Mutating a minibinder against an iron permease

The target was an iron permease from Gammaproteobacteria, or possibly one domain of it. Its binding site was a helical surface where aromatic and aliphatic side chains lay among charged ones.

Target sequence: MKKHVLWILLVVITSTVIANESSWLTVAEAVVKHIDEAEAAYAKGDSTEAKRAVVSAYFGVFEDRKMEAAMRMELGAKHTYLVEKNFGKFRKAIQQNAGAEQVALIAEEIRLAMRRDALLLDQAGIPLEVFKVNQ

Starting binder, 76 residues: EELDLSKYDTVEEKQEAIAKFAEENNLDEYVSAFSQDYFENLTAKQRGVVSYLIFKGLDPDVDADELELFSKYALN

Structure prediction before any mutation:
Amino acid sequence: MKKHVLWILLVVITSTVIANESSWLTVAEAVVKHIDEAEAAYAKGDSTEAKRAVVSAYFGVFEDRKMEAAMRMELGAKHTYLVEKNFGKFRKAIQQNAGAEQVALIAEEIRLAMRRDALLLDQAGIPLEVFKVNQ
Amino acid sequence: EELDLSKYDTVEEKQEAIAKFAEENNLDEYVSAFSQDYFENLTAKQRGVVSYLIFKGLDPDVDADELELFSKYALN
């Protein structure tokens, strides 16, 4: 027997604790989920559901969880405007039935911008709570 | 002044209310400008309407469901 211990251990089940960790990347992925849903609905011919998904991405996540506000403060108003107008461009392409290739290009542009800018916000240490409704 | 879309029955009336609110509050200058004081000088509802104008542009097409979601997320 050697020593020390017994510390068997145990155990480690490392569960990944699912912390509800809030980060801007988590907000961005919630936006992206709605963008994926919009593109999938468009591909099935359900333009109404696709447009609802874009509205949910923009107003329900990007604006409501204050990612737009954080981007304006940290990355600048012009940068943020140029990124956020792609949501309207995406909706309009869906409404006008611009075709799967054009819709996919805009969806990908949004996904890349959301992930890039969320990483910049997280690296800058911008807290999620400072932009909540009291602003 | 105030914007409450539930007071209107049709998509057209709701769009007119949004346009009138934007005009009365001079919000179009924030749609075309890249001002940092957009964030500080506007109320939450005014910012929501600016965001609606950026999102939709001057395009008159909109579904009733889209206005309901906008109202839920930005005007409440």

All structures and binding effects described here were computed, not measured.

In the starting model, the binder's fourth and fifth helices lay against target Val55, Tyr58 and Phe59, and acidic binder residues paired with target Lys51, Arg52, Arg91 and Lys92. Each variant was made from the best design so far, called the parent sequence.

The first variant changed binder aspartate 63 to glutamate, and the predicted consequence for complex formation was a gain. In the loop before the fifth helix, the aspartate had formed a salt bridge with target Lys51. Glutamate kept that bridge, packed against the lysine and added a hydrogen bond to target Thr48. Its extra methylene probably gave it better reach, although contacts also shifted elsewhere. The mutation was carried forward.

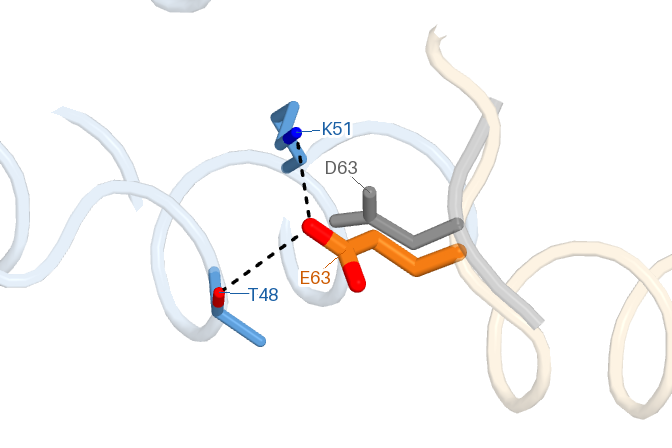
Binder aspartate 63 (gray) to glutamate (orange), with target Thr48 and Lys51 in blue. Dashes in these pictures mark polar contacts in a single prediction; only those that persist from model to model count as bonds in the text.

Binder tyrosine 52 to glutamate was evaluated next, and the computed verdict was a large loss. The tyrosine, in the fourth helix, had rested against target Phe59, and the variant could not be placed reliably on the target. A carboxylate is costly to remove from water and was probably a poor neighbor for that nonpolar ring.

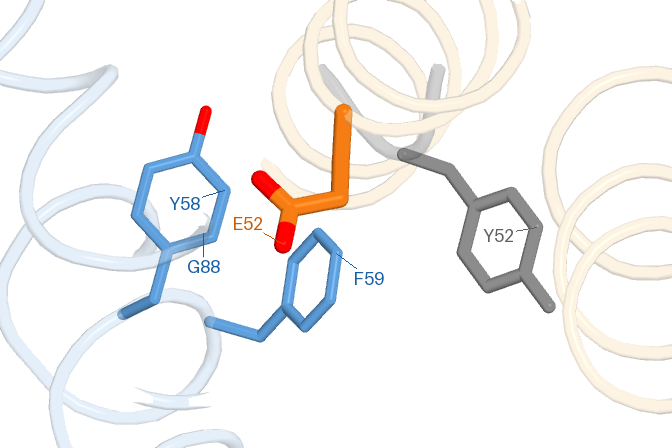
Binder tyrosine 52 to glutamate, with target Tyr58, Phe59 and Gly88.

With glutamate 66 to glutamine and leucine 69 to proline on the binder, predicted binding fell far below that of the parent sequence. Both fifth-helix residues had touched target Val55, with Glu66 also bridging to target Arg91 and Leu69 lying against target Arg52. No dependable binding mode emerged. Glutamine removes a charge and proline disrupts helices, so either could have been responsible.

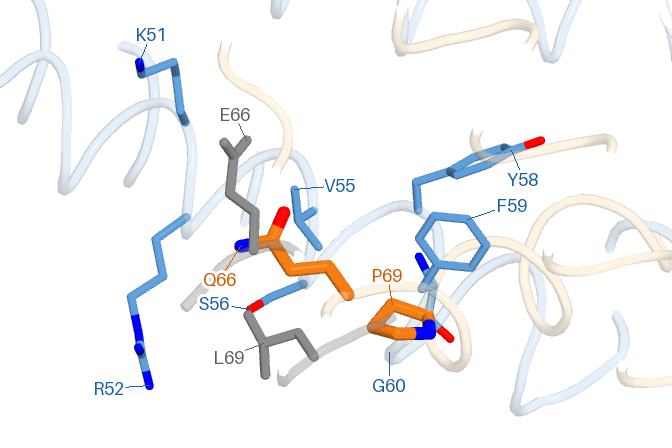
Binder glutamate 66 to glutamine and leucine 69 to proline, overlaid on the earlier pose, with target residues including Lys51, Arg52 and Val55.

Changing binder glutamate 66 to arginine, on its own, brought a large predicted loss in complex formation. The model no longer settled on a clear arrangement. The mutation put a positive charge where an acid had paired with target Arg91, plausibly turning attraction into repulsion.

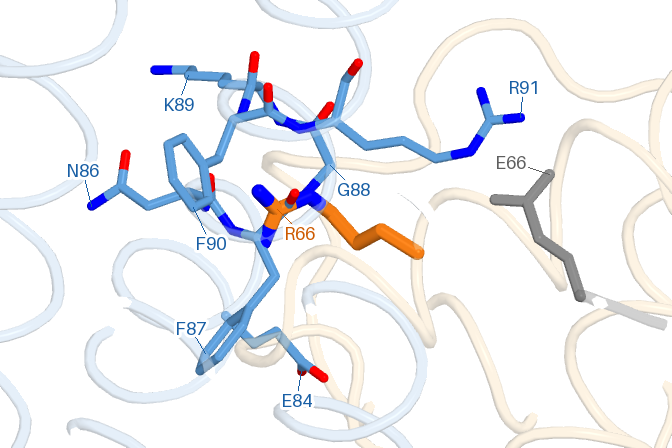
Binder glutamate 66 to arginine, overlaid on the earlier pose, with target residues including Glu84, Phe87 and Arg91.

For binder phenylalanine 55 to threonine together with leucine 69 to isoleucine, the computed verdict was a heavy loss. Phe55, in the fourth helix, had nestled among target Val54, Val55, Tyr58, Phe59, Phe87, Gly88 and Arg91. The variant's placement was uncertain. Threonine was probably too small and polar to fill that pocket, but the isoleucine, a less helix-friendly residue than leucine, may also have contributed.

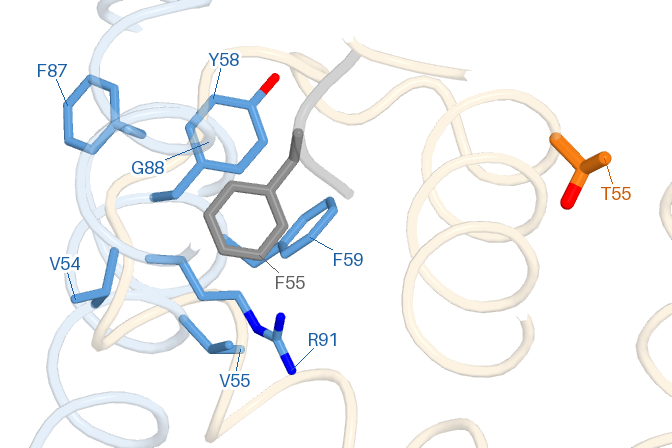
Binder phenylalanine 55 to threonine, overlaid on the earlier pose, with target residues including Val55, Tyr58, Phe59 and Phe87.

Aspartate 37 to threonine and aspartate 61 to proline on the binder sent modelled binding sharply down from the parent sequence. Asp37, in the third helix, had no stable target contact. The loop residue Asp61 had held target Arg91 through a salt bridge and a backbone hydrogen bond, and touched target Gln95. The proline was therefore the likelier cause, though it was not tested alone and the variant gave no trustworthy complex.

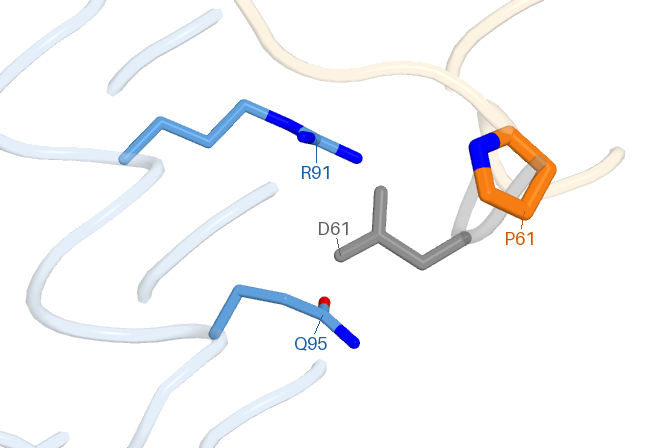
Binder aspartate 61 to proline, with target Arg91 and Gln95.

When binder leucine 69 was changed to phenylalanine, the expected effect on complex formation was a large loss. Leucine had fitted against target Arg52 and Val55, whereas the variant had no well-defined position. Both side chains are hydrophobic, which suggested that size and shape mattered here too.

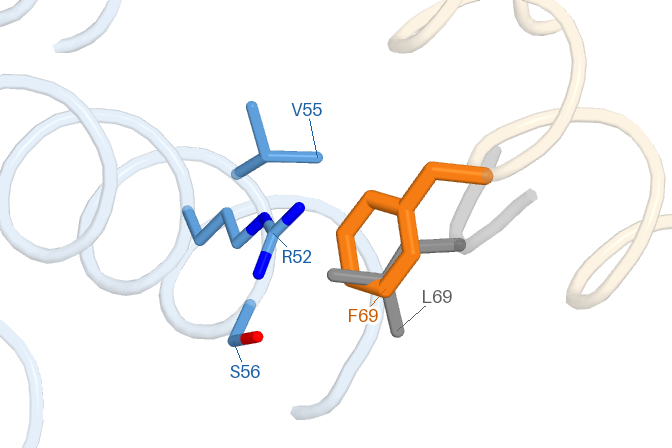
Binder leucine 69 to phenylalanine, with target Arg52, Val55 and Ser56.

Binder valine 62 to lysine was assessed, and the prediction was a severe loss. This loop valine had only grazed target Arg91, and the variant could not be positioned with confidence, so the contacts explained little. A charged side chain may have disturbed the loop that presented the neighboring acids to the target.

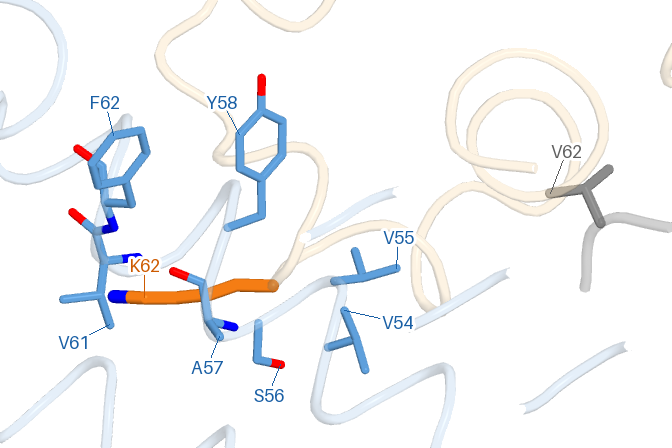
Binder valine 62 to lysine, overlaid on the earlier pose, with target residues including Val54, Val55 and Tyr58.

Leucine 69 to glutamine on the binder left predicted binding far weaker than in the parent sequence. The binder adopted a different pose, and leucine's packing against target Arg52 and Val55 gave way to glancing contacts with target Val55 and Arg91. Together with the phenylalanine result, this pointed to a need for a nonpolar side chain of moderate size.

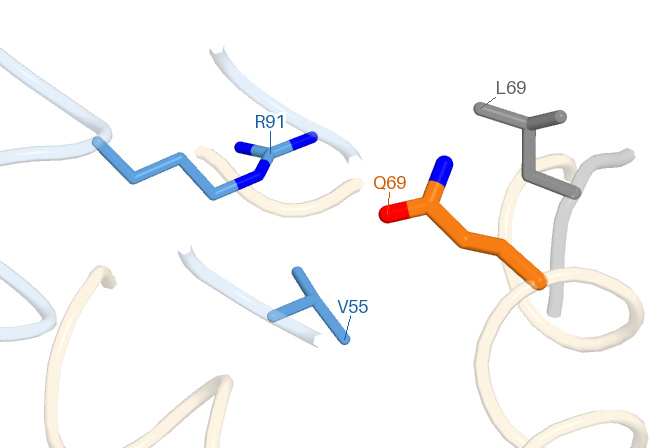
Binder leucine 69 to glutamine, with the old binder overlaid on the new pose beside target Val55 and Arg91.

The modelled consequence of binder glutamate 63 to leucine was a large loss in complex formation. No reliable pose was found. Leucine could supply neither the salt bridge to target Lys51 nor the side-chain hydrogen bond to target Thr48, so glutamate's earlier advantage probably came from a better-placed acid more than from added bulk.

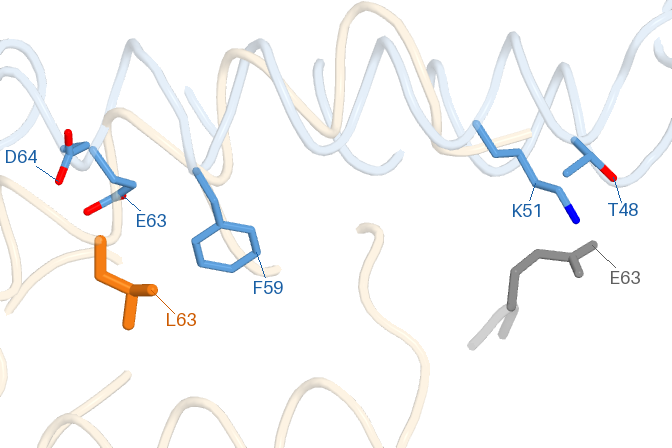
Binder glutamate 63 to leucine, overlaid on the earlier pose, with target residues including Thr48 and Lys51.

For binder phenylalanine 34 to lysine, the computed verdict was a gain. This loop position had touched the target in the starting design, but made no lasting contact in either the parent sequence or the variant. Elsewhere, binder Asp65 gained packing against target Arg52, and binder Gln36 left target Ala77. These shifts gave no clear explanation, though a polar residue may have suited the loop better. The variant became the parent sequence.

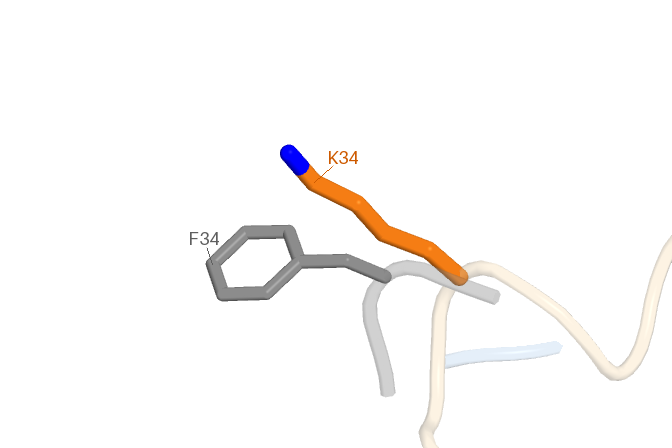
Binder phenylalanine 34 to lysine, with no target residue near enough to be drawn.

With lysine 34 to aspartate and lysine 56 to phenylalanine on the binder, predicted binding rose above that of the parent sequence. Lys56, in the fourth helix, had leaned only on target Arg91, while phenylalanine also reached target Val55 and Phe59, a nonpolar patch well suited to a ring. Asp34 merely brushed target Arg72, but its neighbors Ala33 and Ser35 formed hydrogen bonds with that residue, and binder Val31 met target Tyr81. Some packing disappeared, including that of binder Tyr52 against target Phe59. Neither mutation could be credited alone, and both were carried forward.

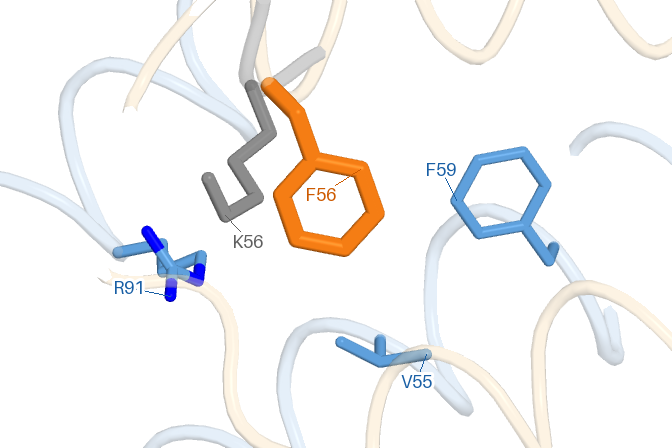
Binder lysine 56 to phenylalanine, with target Val55, Phe59 and Arg91.

Changing binder phenylalanine 70 to lysine was predicted to impair complex formation greatly. Both side chains reached target Phe59 from the fifth helix, but a flexible, charged chain was probably a poor substitute for ring-against-ring packing. The hydrogen bonds from binder Ala33 and Ser35 to target Arg72 were also lost.

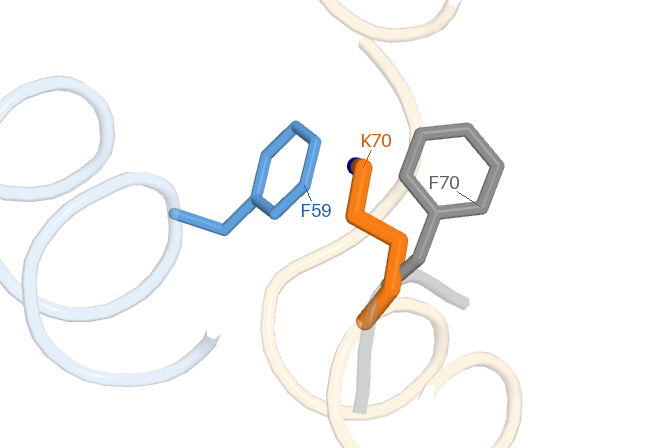
Binder phenylalanine 70 to lysine, with target Phe59.

Binder lysine 45 to glutamine was evaluated, and the computed verdict was roughly neutral. Neither residue at this fourth-helix position made a persistent target contact, which probably explained why the charge mattered little. The parent sequence was retained.

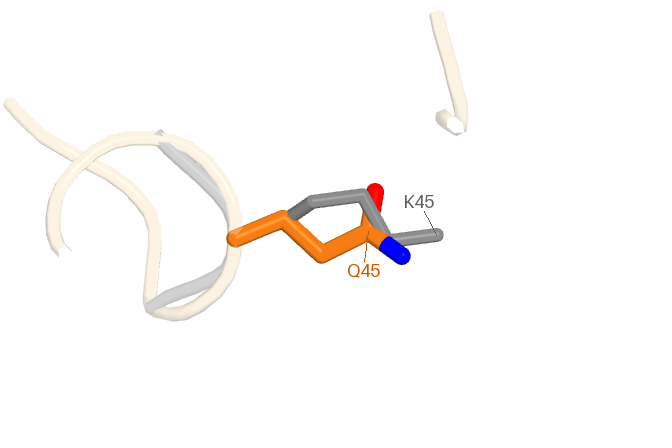
Binder lysine 45 to glutamine, with no target residue near enough to be drawn.

Tyrosine 73 to valine on the binder lowered predicted binding relative to the parent sequence. The fifth-helix tyrosine had covered target Phe59 and Gly60, whereas valine touched target Phe59 and Asp64. A broad ring may have better suited the flat surface that a glycine leaves on a helix. The two hydrogen bonds to target Arg72 disappeared here as well.

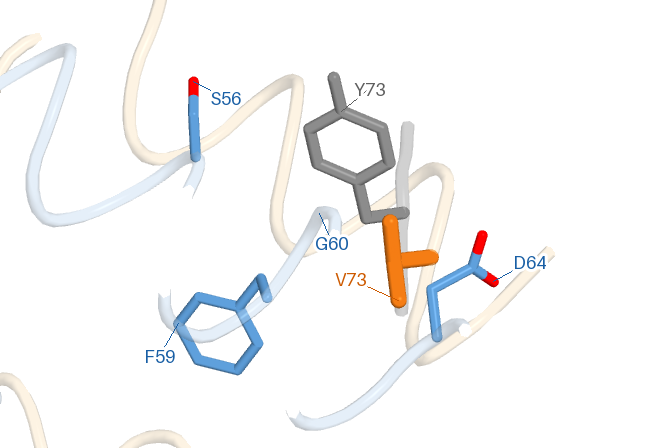
Binder tyrosine 73 to valine, with target Ser56, Phe59, Gly60 and Asp64.

For binder valine 62 to glutamate, the expected consequence for complex formation was a loss. Like valine, glutamate scarcely reached target Arg91. Binder Asp61 gained salt bridges to target Arg91 and Lys92, but the hydrogen bonds to target Arg72 were lost, as was the packing of binder Ser51 against target Glu63. Since both charges fared worse at position 62, valine may have helped to shape the loop.

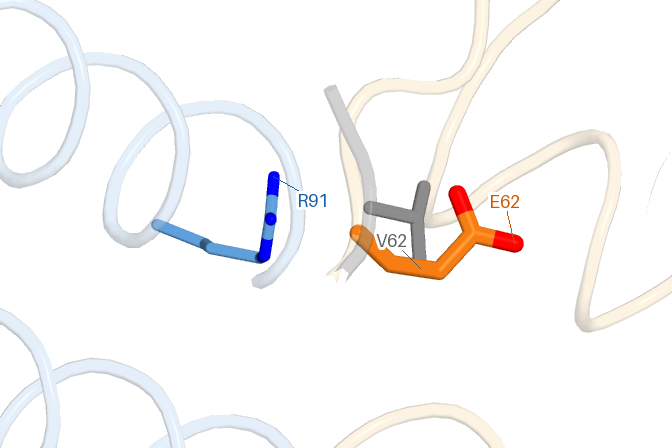
Binder valine 62 to glutamate, with target Arg91.

Binder tyrosine 38 to leucine and alanine 74 to phenylalanine were assessed together, and the prediction was a large loss. Tyr38, in the third helix, had lain against target Arg72, and Ala74, in the fifth, had skimmed target Phe59. Neither replacement held a target contact. Target Arg72 also lost its hydrogen bonds to the binder and lay close to binder Arg47, a potentially repulsive pairing. The effects of the two mutations could not be separated.

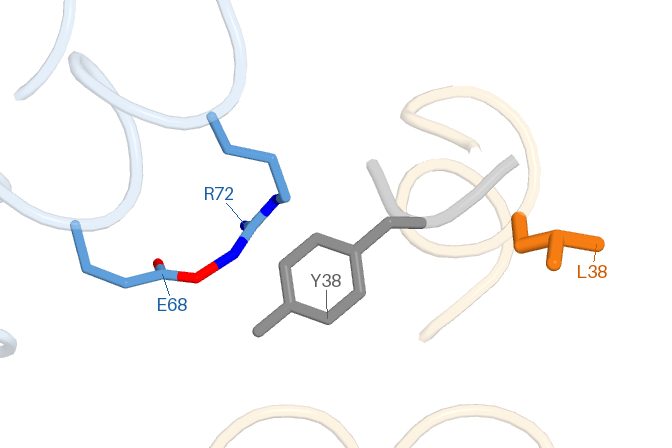
Binder tyrosine 38 to leucine, with target Glu68 and Arg72.

The best design overall carried phenylalanine 34 to aspartate, lysine 56 to phenylalanine and aspartate 63 to glutamate. Its predicted binding was far better than that of the starting design, and its interface was modelled with confidence.

Final binder sequence: EELDLSKYDTVEEKQEAIAKFAEENNLDEYVSADSQDYFENLTAKQRGVVSYLIFFGLDPDVEADELELFSKYALN

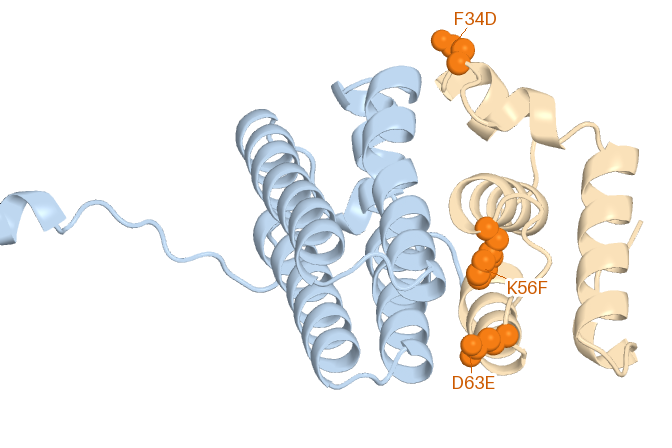
The whole final complex, with the target in pale blue, the binder in pale orange and side chains that differ from the start as orange spheres.

Against this target, the predictions favored an aromatic center bordered by acids. Binder Phe55 filled the pocket lined by target Val55, Tyr58 and Phe87, while binder Phe56, Phe70 and Tyr73 gathered around target Phe59. Leucine was the preferred residue at binder position 69, against target Arg52 and Val55. Around this center, binder Glu63 paired with target Lys51, binder Asp65 with target Arg52, and binder Asp59 and Glu66 with target Arg91. On the other flank, binder Ala33, Ser35 and Tyr38 held target Arg72, and the better designs had a polar residue at binder position 34.

The predictions disfavored placing charges at binder Tyr52, Val62 or Phe70, shrinking Tyr73, making position 69 bulkier or polar, and giving up the acids at positions 63 and 66. Prolines at binder positions 61 and 69 and smaller residues at 38 and 55 also looked unfavorable, although each was tried only alongside another mutation.